# Antibody Interface Changes Against Pyrimidine/Purine Nucleoside Phosphorylase

The target is pyrimidine/purine nucleoside phosphorylase, and the binder is an antibody Fv.

Target sequence: MSQFENVTIIKKANVYYDGKVTSRSILFQDGSKKTLGILMPGQYDFGTDEKEIMEILDGELLVKLPGQEVWSEIKGGQSFEVPAKSRFQMDVKKISDYCCSYIQNS

Starting binder, heavy and light chains: VH: QVQLKQSGPGLVAPSQSLSITCTVSGFSLTDDLVSWVRQPPGKGLEWLGVIFVSGDTYYNSALKSRLTISKDNSKSQVFLKMNSLQSEDTARYYCASDSSSTFAMDYWGQGTSVTVSA VL: DVLMTQSPLSLPVSLGDQASISCRSSQSLLSHDGSYRLEWYLQKPGQSPKLLIYKGSKRNSGVPNRFSGSGSGTDFTLKISRVEAEDLGVYYCFQDRVSPPTFGGGTKLEIK

In silico complex, binder last:
């Protein structure tokens, strides 16, 4: 089981889509940020400022990535990458547990 | 140093098409998106659409059947085409870009005044 | 589409006064990264719009600190601590959380 050590956790949760999507921000000592959260079944659309790595720890969803016309299936233990300054859509089939990493461009 | 320079016709007959070119400098269309906004005389701003780095486009819901946004990365040009113009499409048309990691429209073109008259 | 409602429609002030402009969205503007996808623009007479505030509260480069943005969820406020003549014009809020992005109707800041 993976874990984070020596991090700052922002206590107040981020809540979206009437509670169907949640996250909490995790701040690392090197200045990087991740969010941990839950996706309930449903359809969601998000924009990105930074490049994101979406790790699905458990669950099942379809994702439509920028520049692609088809949806990709993602299950627990898999991840996907979303470019900076783009939008992506998810169709969540099962409650999904996720970690999102925010990657600054060099 | 980021600049957006617009060109295109100022007078368009009803039912005809509008084409405006936005030429960008100071950044690459492979790195940033470009949005289009219009403003009818004496009225507020209306968002028209966006073209992302990937080439994906998103449009104003009411106008999407008449709008096409495209780009040529090698020429640093973004194109707005709108079909079937009517008098209510008379407006100043702007292109804008975001040079930061936000979707905020940080840099704006000078605008193209478009009049649709019978 | 997300409706953005601004108030007041017109705000007459004296120079040096504080000004406060409200923007309310029909949906929450909170994004998965914890940011609020709300911007404020000023359009001075005869000019292209100018970005003042992004992510609800962050000042764009070159914007004086007398401008401040605040708010969360669906309710946002732009404040000007001491209005100067160069601040006159129309202020627009703008959301890019829900596609398609939408502008508010505008608030005209004018001298009494």
């Amino acid at each position: 089981m993976s874990q984070f050590e020596n991090v700052t956790i922002i206590k107040k949760a981020n809540v979206y889509y009437d509670g169907k999507v949640t996250s909490r921000s995790i701040l690392f000592q090197d200045g990087s940020k991740k969010t941990l959260g839950i996706l309930m079944p449903g359809q969601y659309d998000f924009g990105t400022d930074e490049k994101e790595i979406m790790e699905i720890l458990d669950g099942e969803l379809l994702v439509k990535l920028p520049g692609q016309e088809v949806w990709s299936e993602i299950k627990g233990g898999q991840s996907f990458e979303v470019p900076a300054k783009s939008r992506f859509q998810m169709d969540v089939k099962k409650i999904s547990d996720y970690c999102c990493s925010y990657i600054q461009n060099s | 140093q980021v600049q957006l320079k617009q060109s295109g016709p100022g007078l368009v007959a009803p039912s005809q098409s509008l084409s405006i070119t936005c030429t960008v400098s100071g950044f690459s269309l492979t790195d940033d998106l470009v949005s289009w906004v219009r403003q009818p005389p004496g009225k507020g701003l209306e968002w028209l659409g966006v073209i992302f780095v990937s080439g994906d486009t998103y449009y104003n819901s009411a106008l999407k059947s008449r709008l096409t946004i495209s780009k040529d990365n090698s020429k640093s040009q973004v194109f707005l085409k709108m079909n079937s113009l009517q008098s209510e499409d008379t407006a100043r048309y702007y292109c804008a870009s975001d040079s930061s990691s936000t979707f905020a429209m940080d840099y704006w073109g000078q605008g193209t005044s478009v009049t649709v008259s019978a | 589409d997300v409706l953005m409602t601004q108030s007041p429609l017109s705000l007459p002030v004296s120079l040096g006064d504080q000004a406060s402009i409200s923007c309310r969205s029909s949906q929450s503007l909170l994004s998965h990264d914890g940011s609020y996808r709300l911007e404020w623009y000023l359009q001075k007479p005869g000019q292209s719009p100018k970005l003042l505030i992004y992510k609800g509260s962050k000042r764009n480069s070159g914007v004086p600190n007398r401008f401040s943005g605040s708010g969360s969820g669906t309710d946002f406020t732009l404040k000007i601590s001491r209005v100067e003549a160069e601040d006159l014009g129309v202020y627009y809020c703008f959301q890019d959380r829900v596609s398609p992005p939408t502008f508010g109707g505008g608030t005209k800041l004018e001298i009494k």

All structures and binding outcomes below were computed by a structure prediction model; none was measured.

## 1. Heavy-chain D31Q/Y58Q

The first candidate changed two heavy-chain residues, numbered here sequentially along each chain. Asp31, in CDR-H1, made only slight contact with the target's Lys85. Tyr58, in CDR-H2, packed against the target's Arg87 and hydrogen-bonded to its Gln89.

Logged D31Q/Y58Q. Predicted affinity for the target: maintained, near enough. The starting design remained the running best.

Gln31 still grazed Lys85, while Gln58 kept only a faint contact with Arg87 and lost the bond to Gln89. Elsewhere, heavy-chain Phe103 now packed on the target's Asp49, and light-chain Ser99 hydrogen-bonded to Arg87. These gains may have offset the loss of the aromatic ring at 58.

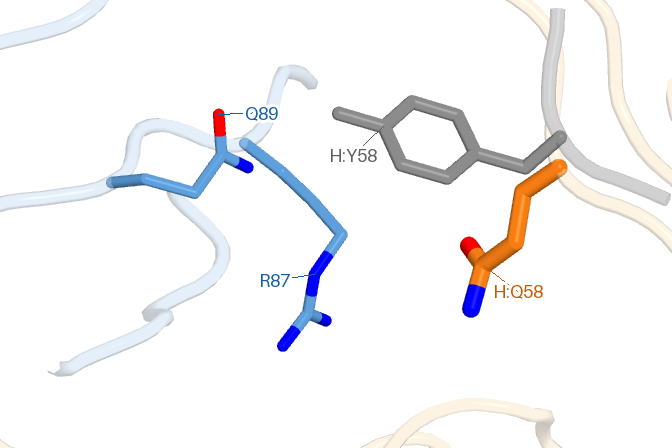
Close-up of heavy-chain Y58Q near the target's Arg87 and Gln89, with the old side chain in gray, the new one in orange and the target's residues in blue. Only one of the repeated predictions is pictured each time, with dashes for its possible hydrogen bonds; the text counts only contacts that most of the models share.

## 2. Heavy-chain S99D with light-chain R37K

Heavy-chain Ser99, in CDR-H3, lay at the edge of the interface, just touching the target's Lys85. Light-chain Arg37, in CDR-L1, formed a salt bridge with the target's Asp49.

Introducing S99D/R37K into the binder raised its predicted affinity for the target. The pair was carried forward as the new running best.

Lys37 preserved the salt bridge, as expected of one positive side chain replacing another. Asp99 settled into no steady contact. Heavy-chain Phe103 gained packing on Asp49, whereas light-chain Asp96 lost its backbone hydrogen bond to Arg87. An added negative charge in the general neighborhood of Lys85 may have helped, but the contacts do not show it directly, and the two mutations were not separated.

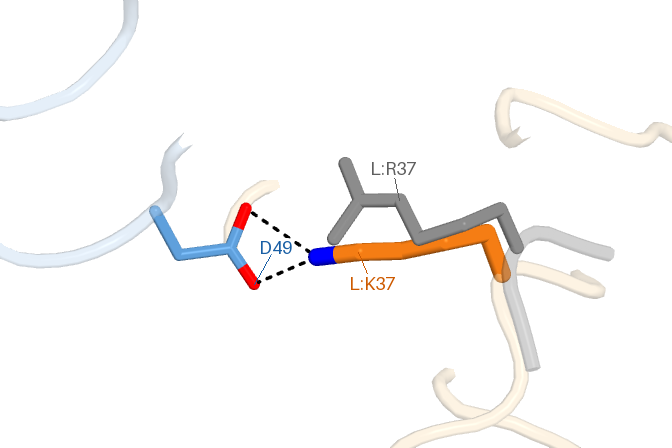
Close-up of light-chain R37K near the target's Asp49.

## 3. Heavy-chain F52Y with light-chain K37E

Heavy-chain Phe52, in CDR-H2, packed across the target's Lys85, Ser86 and Arg87. Light-chain Lys37 held the salt bridge with the target's Asp49.

Predicted binding affinity following F52Y/K37E turned out lower, so neither mutation was kept.

Tyr52 packed on the same three target residues as Phe52 had. At light-chain position 37 the picture changed more: Glu37 put a negative charge close to the negative Asp49, replacing attraction with likely repulsion. That is the more visible explanation, although a small penalty from the tyrosine cannot be excluded.

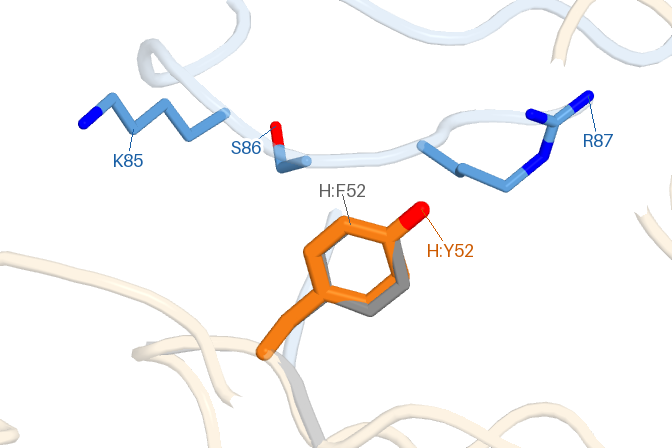
Close-up of heavy-chain F52Y near the target's Lys85, Ser86 and Arg87.

## 4. Heavy-chain S54A with light-chain S31D

Heavy-chain Ser54, in CDR-H2, packed on the target's Pro66. Light-chain Ser31, in CDR-L1, skimmed the target's Tyr16, Phe46 and Gly47.

According to the prediction, the S54A/S31D variant bound the target about as well as the running best, which stayed in place.

Ala54 still packed on Pro66, and Asp31 made the same marginal contacts as the serine. The neighboring heavy-chain Asp56 lost its hydrogen bond to the backbone of the target's Gly67. Retained packing at Pro66 is consistent with a small side chain sufficing there, and the lost bond carried no clear predicted cost in this combination.

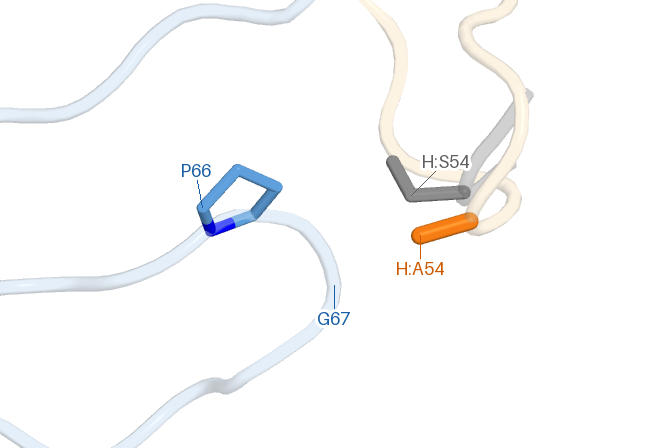
Close-up of heavy-chain S54A near the target's Pro66 and Gly67.

## 5. Heavy-chain L33V/V53P

Both residues lay on the heavy-chain side of the interface. Leu33, in CDR-H1, made a slight contact with the target's Lys85; Val53, in CDR-H2, had no steady contact at all.

Predicted binding to the target after L33V/V53P: improved, tentatively. Both mutations entered the running best.

Val33 kept the slight contact with Lys85, and Pro53 acquired one of its own. Proline is more rigid than valine and may have steadied the loop, but such small contact changes do not really explain the gain, nor do they show which mutation mattered.

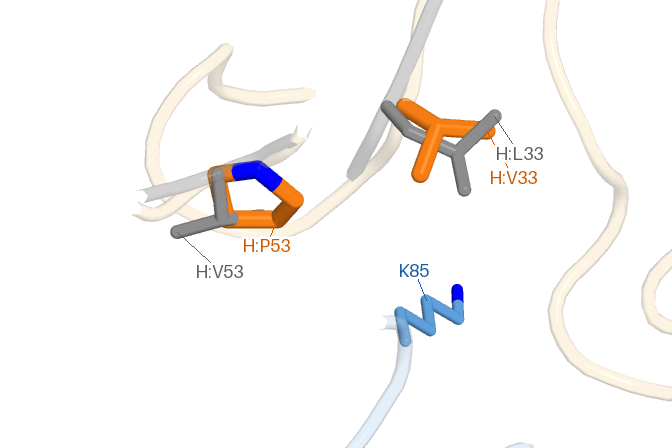
Close-up of heavy-chain L33V/V53P near the target's Lys85.

## 6. Heavy-chain F103Y with light-chain D33G/S99Q

Heavy-chain Phe103, in CDR-H3, packed on the target's Asp49 and Lys85. Light-chain Asp33, in CDR-L1, made a backbone hydrogen bond to Lys33 and packed on Tyr102, but its negative charge sat close to Asp49. Light-chain Ser99, in CDR-L3, only brushed Asp45 and Arg87.

Here is the call for F103Y/D33G/S99Q: predicted binding was up, and all three mutations were carried forward.

Tyr103 kept its predecessor's packing. Gly33 made backbone hydrogen bonds to the target's Tyr16, Lys33 and Tyr102, and Gln99 packed on Arg87. On the heavy chain, Asp98 formed a salt bridge with Lys85 and Ser100 hydrogen-bonded to it, while Asp32 lost its packing there. Light-chain His32 gave up backbone bonds to Tyr16 and Tyr102. Removing the like charge near Asp49 probably helped, though the three mutations arrived together.

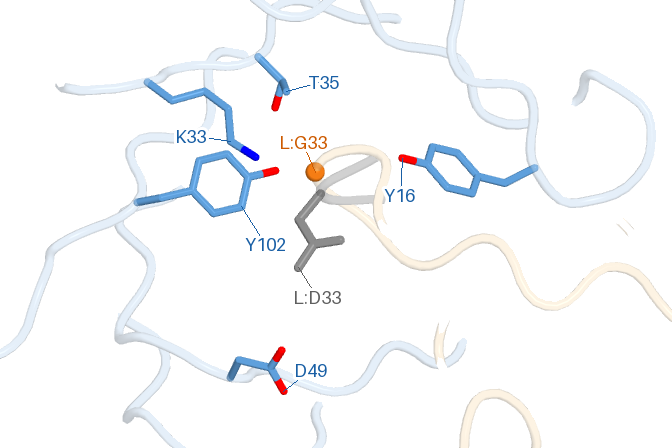
Close-up of light-chain D33G near the target's Tyr16, Lys33, Thr35, Asp49 and Tyr102.

## 7. Heavy-chain V33L with light-chain H32Y

Heavy-chain Val33 touched the target's Lys85 lightly. Light-chain His32, in CDR-L1, packed on Phe46 and hydrogen-bonded to Glu52.

Logged V33L/H32Y. Predicted affinity for the target: worsened, by a large margin. The running best was unchanged.

Leu33 held no steady contact. Tyr32 lost both histidine contacts, bonding to Glu50 and packing on Tyr102 instead. Heavy-chain Asp98 and Ser100 also let go of Lys85, only partly replaced by packing from Asp32; Tyr103 gained packing on Glu50. Losing the charge pairing at Lys85 likely contributed, but which mutation caused it remains open.

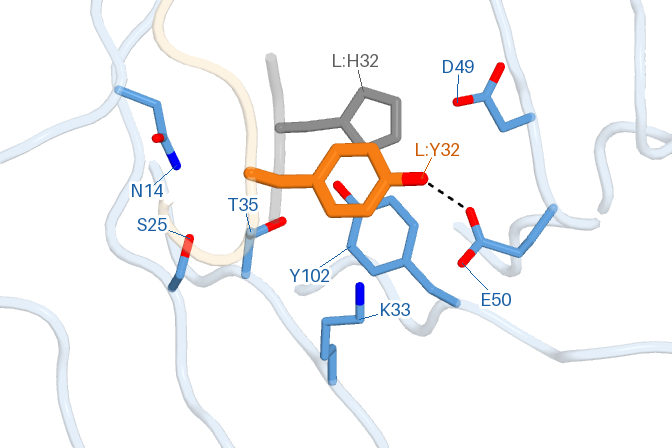
Close-up of light-chain H32Y, with the old binder laid onto the new pose, near the target's Asn14, Ser25, Lys33, Thr35, Asp49, Glu50 and Tyr102.

## 8. Heavy-chain Y58D/Y103K with light-chain L30W

Heavy-chain Tyr58 packed on the target's Arg87, and heavy-chain Tyr103 on Asp49 and Lys85. Light-chain Leu30, in CDR-L1, packed on Asn14 and Tyr16.

Introducing Y58D/Y103K/L30W into the binder greatly lowered its predicted affinity for the target. None of the three was retained.

Asp58 found no steady contact. Lys103 stayed on Asp49 but left Lys85, and Trp30 packed on and hydrogen-bonded to Asn14 while losing Tyr16. Light-chain His32 regained contacts with Tyr16 and Tyr102, yet heavy-chain Asp98 and Ser100 lost contacts with Lys85. A plausible contributor is repulsion between the new lysine and the target's own, though the other two mutations may share the cost.

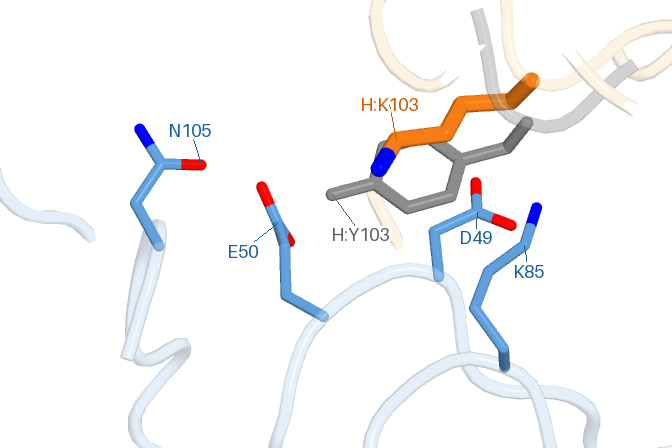
Close-up of heavy-chain Y103K near the target's Asp49, Glu50, Lys85 and Asn105.

## 9. Light-chain L30A/H32L/K37R

All three residues sat in CDR-L1. Leu30 packed on the target's Asn14 and Tyr16, His32 packed on Phe46 and hydrogen-bonded to Glu52, and Lys37 formed a salt bridge with Asp49.

Predicted binding affinity following L30A/H32L/K37R turned out lower, and the running best stood.

Ala30 retained only a slight touch on Tyr16. Leu32 packed on Tyr16 and Phe46 and made backbone hydrogen bonds to Tyr16 and Tyr102, but could not replace the side-chain bond to Glu52. Arg37 kept its salt bridge. The likelier costs are therefore lost bulk at 30 and lost polarity at 32, which this candidate cannot separate.

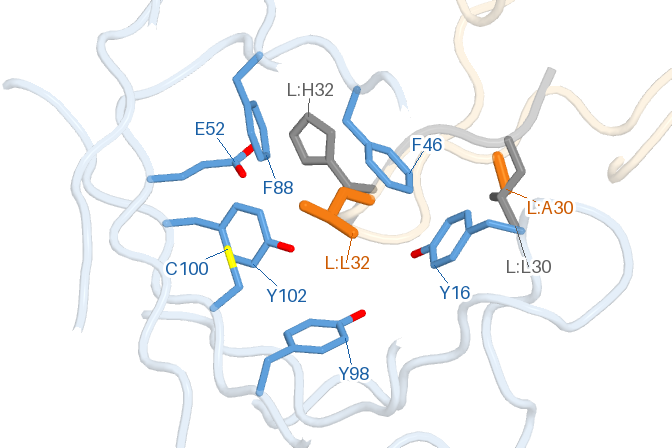
Close-up of light-chain H32L/L30A near the target's Tyr16, Phe46, Glu52, Phe88, Tyr98, Cys100 and Tyr102.

## 10. Heavy-chain D56Q/Y58Q

Heavy-chain Asp56, in CDR-H2, packed on the target's Pro66 and hydrogen-bonded to the backbone of Gly67. Nearby, Tyr58 packed on Arg87.

According to the prediction, the D56Q/Y58Q variant bound the target worse than the running best, which was left as it was.

Gln56 reproduced both contacts of the aspartate. Gln58 barely reached Arg87, and heavy-chain Ser54 lost its packing on Pro66. Weaker packing in CDR-H2 may account for the drop, but Y58Q had been near neutral with D31Q in the starting design, so its effect could depend on its surroundings.

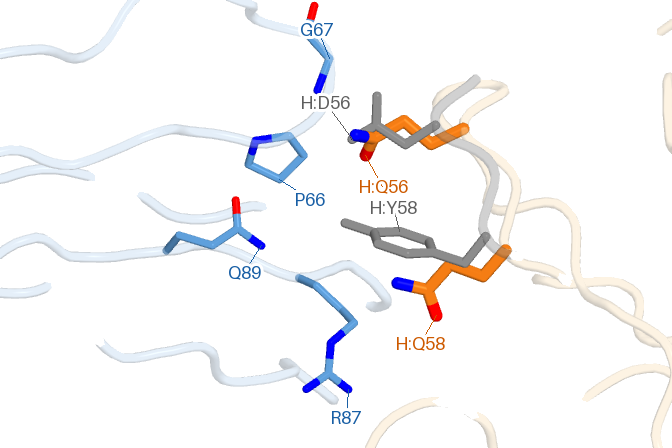
Close-up of heavy-chain D56Q/Y58Q near the target's Pro66, Gly67, Arg87 and Gln89.

## 11. Heavy-chain Y58W with light-chain G33L

Heavy-chain Tyr58 packed on the target's Arg87. Light-chain Gly33 made backbone hydrogen bonds to Tyr16, Lys33 and Tyr102.

Predicted binding to the target after Y58W/G33L: much reduced, tentatively. Both mutations were dropped.

The binder shifted on the target. Trp58 spread over Asp45, Phe46, Gly47 and Arg87 and hydrogen-bonded to Asp45, while Leu33 kept only the backbone bond to Lys33 and packed on Lys33 and Tyr102. Heavy-chain Asp98 and Ser100 lost Lys85, despite new contacts from Asp32, Asp56 and Thr57. More contact at one position did not compensate; added bulk at either site may have forced the shift.

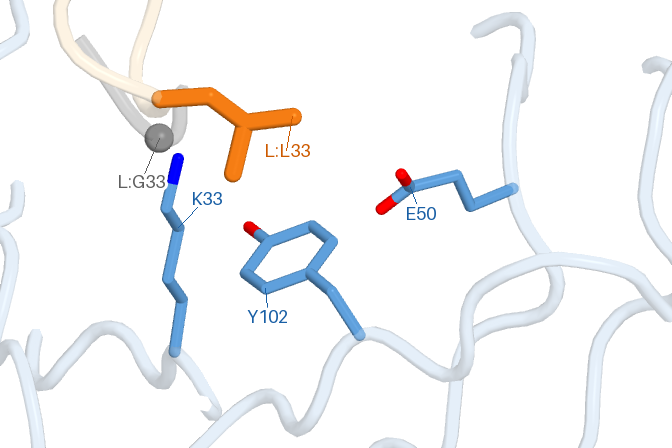
Close-up of light-chain G33L, with the old binder laid onto the new pose, near the target's Lys33, Glu50 and Tyr102.

## 12. Heavy-chain F52V with light-chain L30I

Heavy-chain Phe52 packed on the target's Lys85, Ser86 and Arg87. Light-chain Leu30 packed on Asn14 and Tyr16.

Here is the call for F52V/L30I: predicted binding was down, and the running best did not change.

Val52 retained only a trace of contact with Lys85, whereas Ile30 packed on the same residues as leucine. Contacts from heavy-chain Ser54 to Pro66, heavy-chain Ser100 to Lys85 and light-chain Ser31 to Tyr16 also vanished. The smaller, non-aromatic side chain at 52 probably covered too little of the target, though a cost from L30I remains possible.

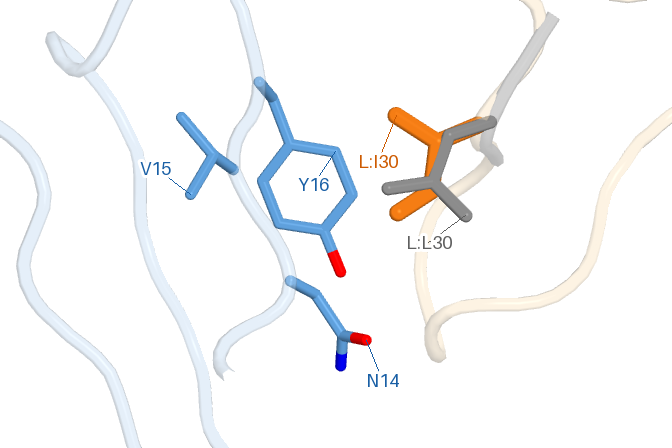
Close-up of light-chain L30I near the target's Asn14, Val15 and Tyr16.

## 13. Heavy-chain S100D with light-chain S31G

Heavy-chain Ser100, in CDR-H3, hydrogen-bonded to the target's Lys85. Light-chain Ser31 made a backbone hydrogen bond to Tyr16.

Logged S100D/S31G. Predicted affinity for the target: improved. Both mutations joined the running best.

Asp100 formed a salt bridge with Lys85, and Gly31 retained the backbone bond to Tyr16. Heavy-chain Asp31 added a backbone bond to Lys85, while Ser54 lost its packing on Pro66. The opposite charge facing Lys85 is the likeliest source of the gain, although S31G was not tested apart from it.

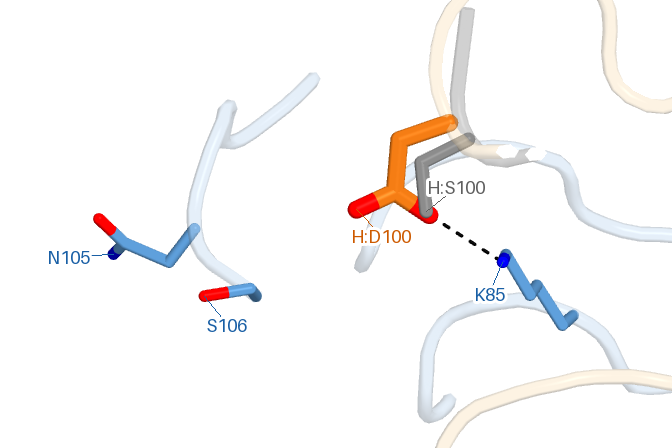
Close-up of heavy-chain S100D near the target's Lys85, Asn105 and Ser106.

## 14. Light-chain L30I/D96Y

Light-chain Leu30 again packed on the target's Asn14 and Tyr16. Asp96, in CDR-L3, was only marginally in contact with Arg87.

Introducing L30I/D96Y into the binder lowered its predicted affinity for the target, and neither mutation was adopted.

Ile30 kept the leucine's packing partners, and Tyr96 made just slight contacts with Asp49 and Arg87. Around Lys85, heavy-chain Asp31, Val33 and Pro53 lost contacts as Asp99 gained a backbone bond; Ser54 recovered Pro66. Nothing at the mutated positions clearly explains the decline.

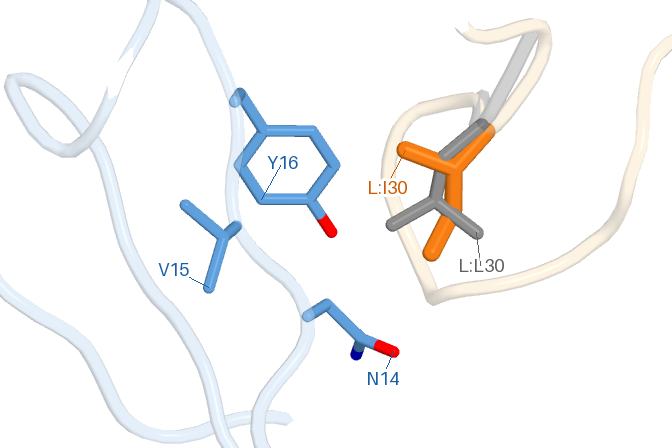
Close-up of light-chain L30I near the target's Asn14, Val15 and Tyr16.

## 15. Heavy-chain Y103L with light-chain R97Y

Heavy-chain Tyr103 packed on the target's Asp49 and Lys85. Light-chain Arg97, in CDR-L3, packed on Phe46, hydrogen-bonded to the backbone of Asp45 and made a backbone bond to Arg87, despite the like charge there.

Predicted binding affinity following Y103L/R97Y turned out far lower, so the running best was retained.

Leu103 packed on the same two residues. Tyr97 kept only the backbone bond to Arg87, and light-chain Lys55 lost its salt bridge with Asp49. Heavy-chain Tyr58 gained a bond to Gln89. Losing the arginine's polar and packing contacts probably mattered more than relieving its like charge, but Y103L may also have contributed.

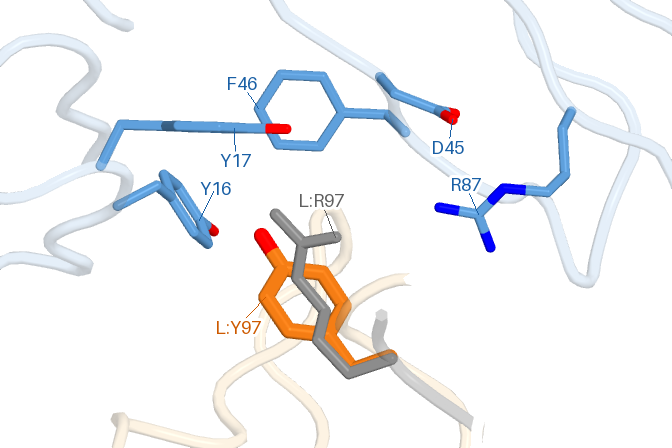
Close-up of light-chain R97Y near the target's Tyr16, Tyr17, Asp45, Phe46 and Arg87.

## The final design

The overall best was the candidate carrying S100D/S31G on top of the earlier retained mutations. Its binding was predicted to be far better than the starting design's.

Final binder, heavy and light chains: VH: QVQLKQSGPGLVAPSQSLSITCTVSGFSLTDDVVSWVRQPPGKGLEWLGVIFPSGDTYYNSALKSRLTISKDNSKSQVFLKMNSLQSEDTARYYCASDDDSTYAMDYWGQGTSVTVSA VL: DVLMTQSPLSLPVSLGDQASISCRSSQSLLGHGGSYKLEWYLQKPGQSPKLLIYKGSKRNSGVPNRFSGSGSGTDFTLKISRVEAEDLGVYYCFQDRVQPPTFGGGTKLEIK

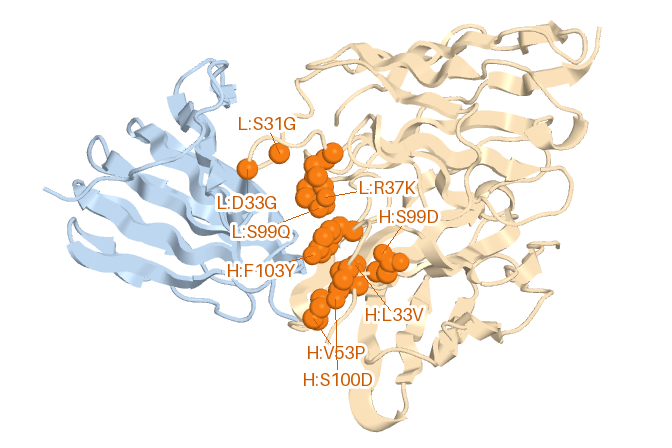
The whole final complex, with the target in pale blue, the binder in pale orange and the side chains that differ from the start as orange spheres.

## What this target wants from a binder

The predictions favor negative charge around the target's Lys85. In the final model, heavy-chain Asp32, Asp98 and Asp100 all form salt bridges with it. Nearby, Phe52 supplies broad aromatic packing; valine lost most of it, and tyrosine kept it but was tested only beside a harmful-looking charge reversal. At heavy-chain 103, phenylalanine and tyrosine both suited improved designs, while lysine and leucine appeared only in much weaker combinations.

The target's Asp49 calls for positive charge from light-chain positions 37 and 55. Lysine and arginine both serve at 37; glutamate is best avoided. Light-chain Arg97 is worth keeping for its contacts with Asp45 and Phe46.

In CDR-L1, the predictions favor leucine at 30, histidine at 32 and glycine at 33. Every replacement tried from these residues came in a weaker combination, so the individual costs remain uncertain. Heavy-chain Tyr58 is a cautious choice: glutamine was neutral once and unfavorable once, while aspartate and tryptophan accompanied large losses. Small side chains suffice at heavy-chain 54. Above all, a new contact should not come at the expense of the charge pairing at Lys85.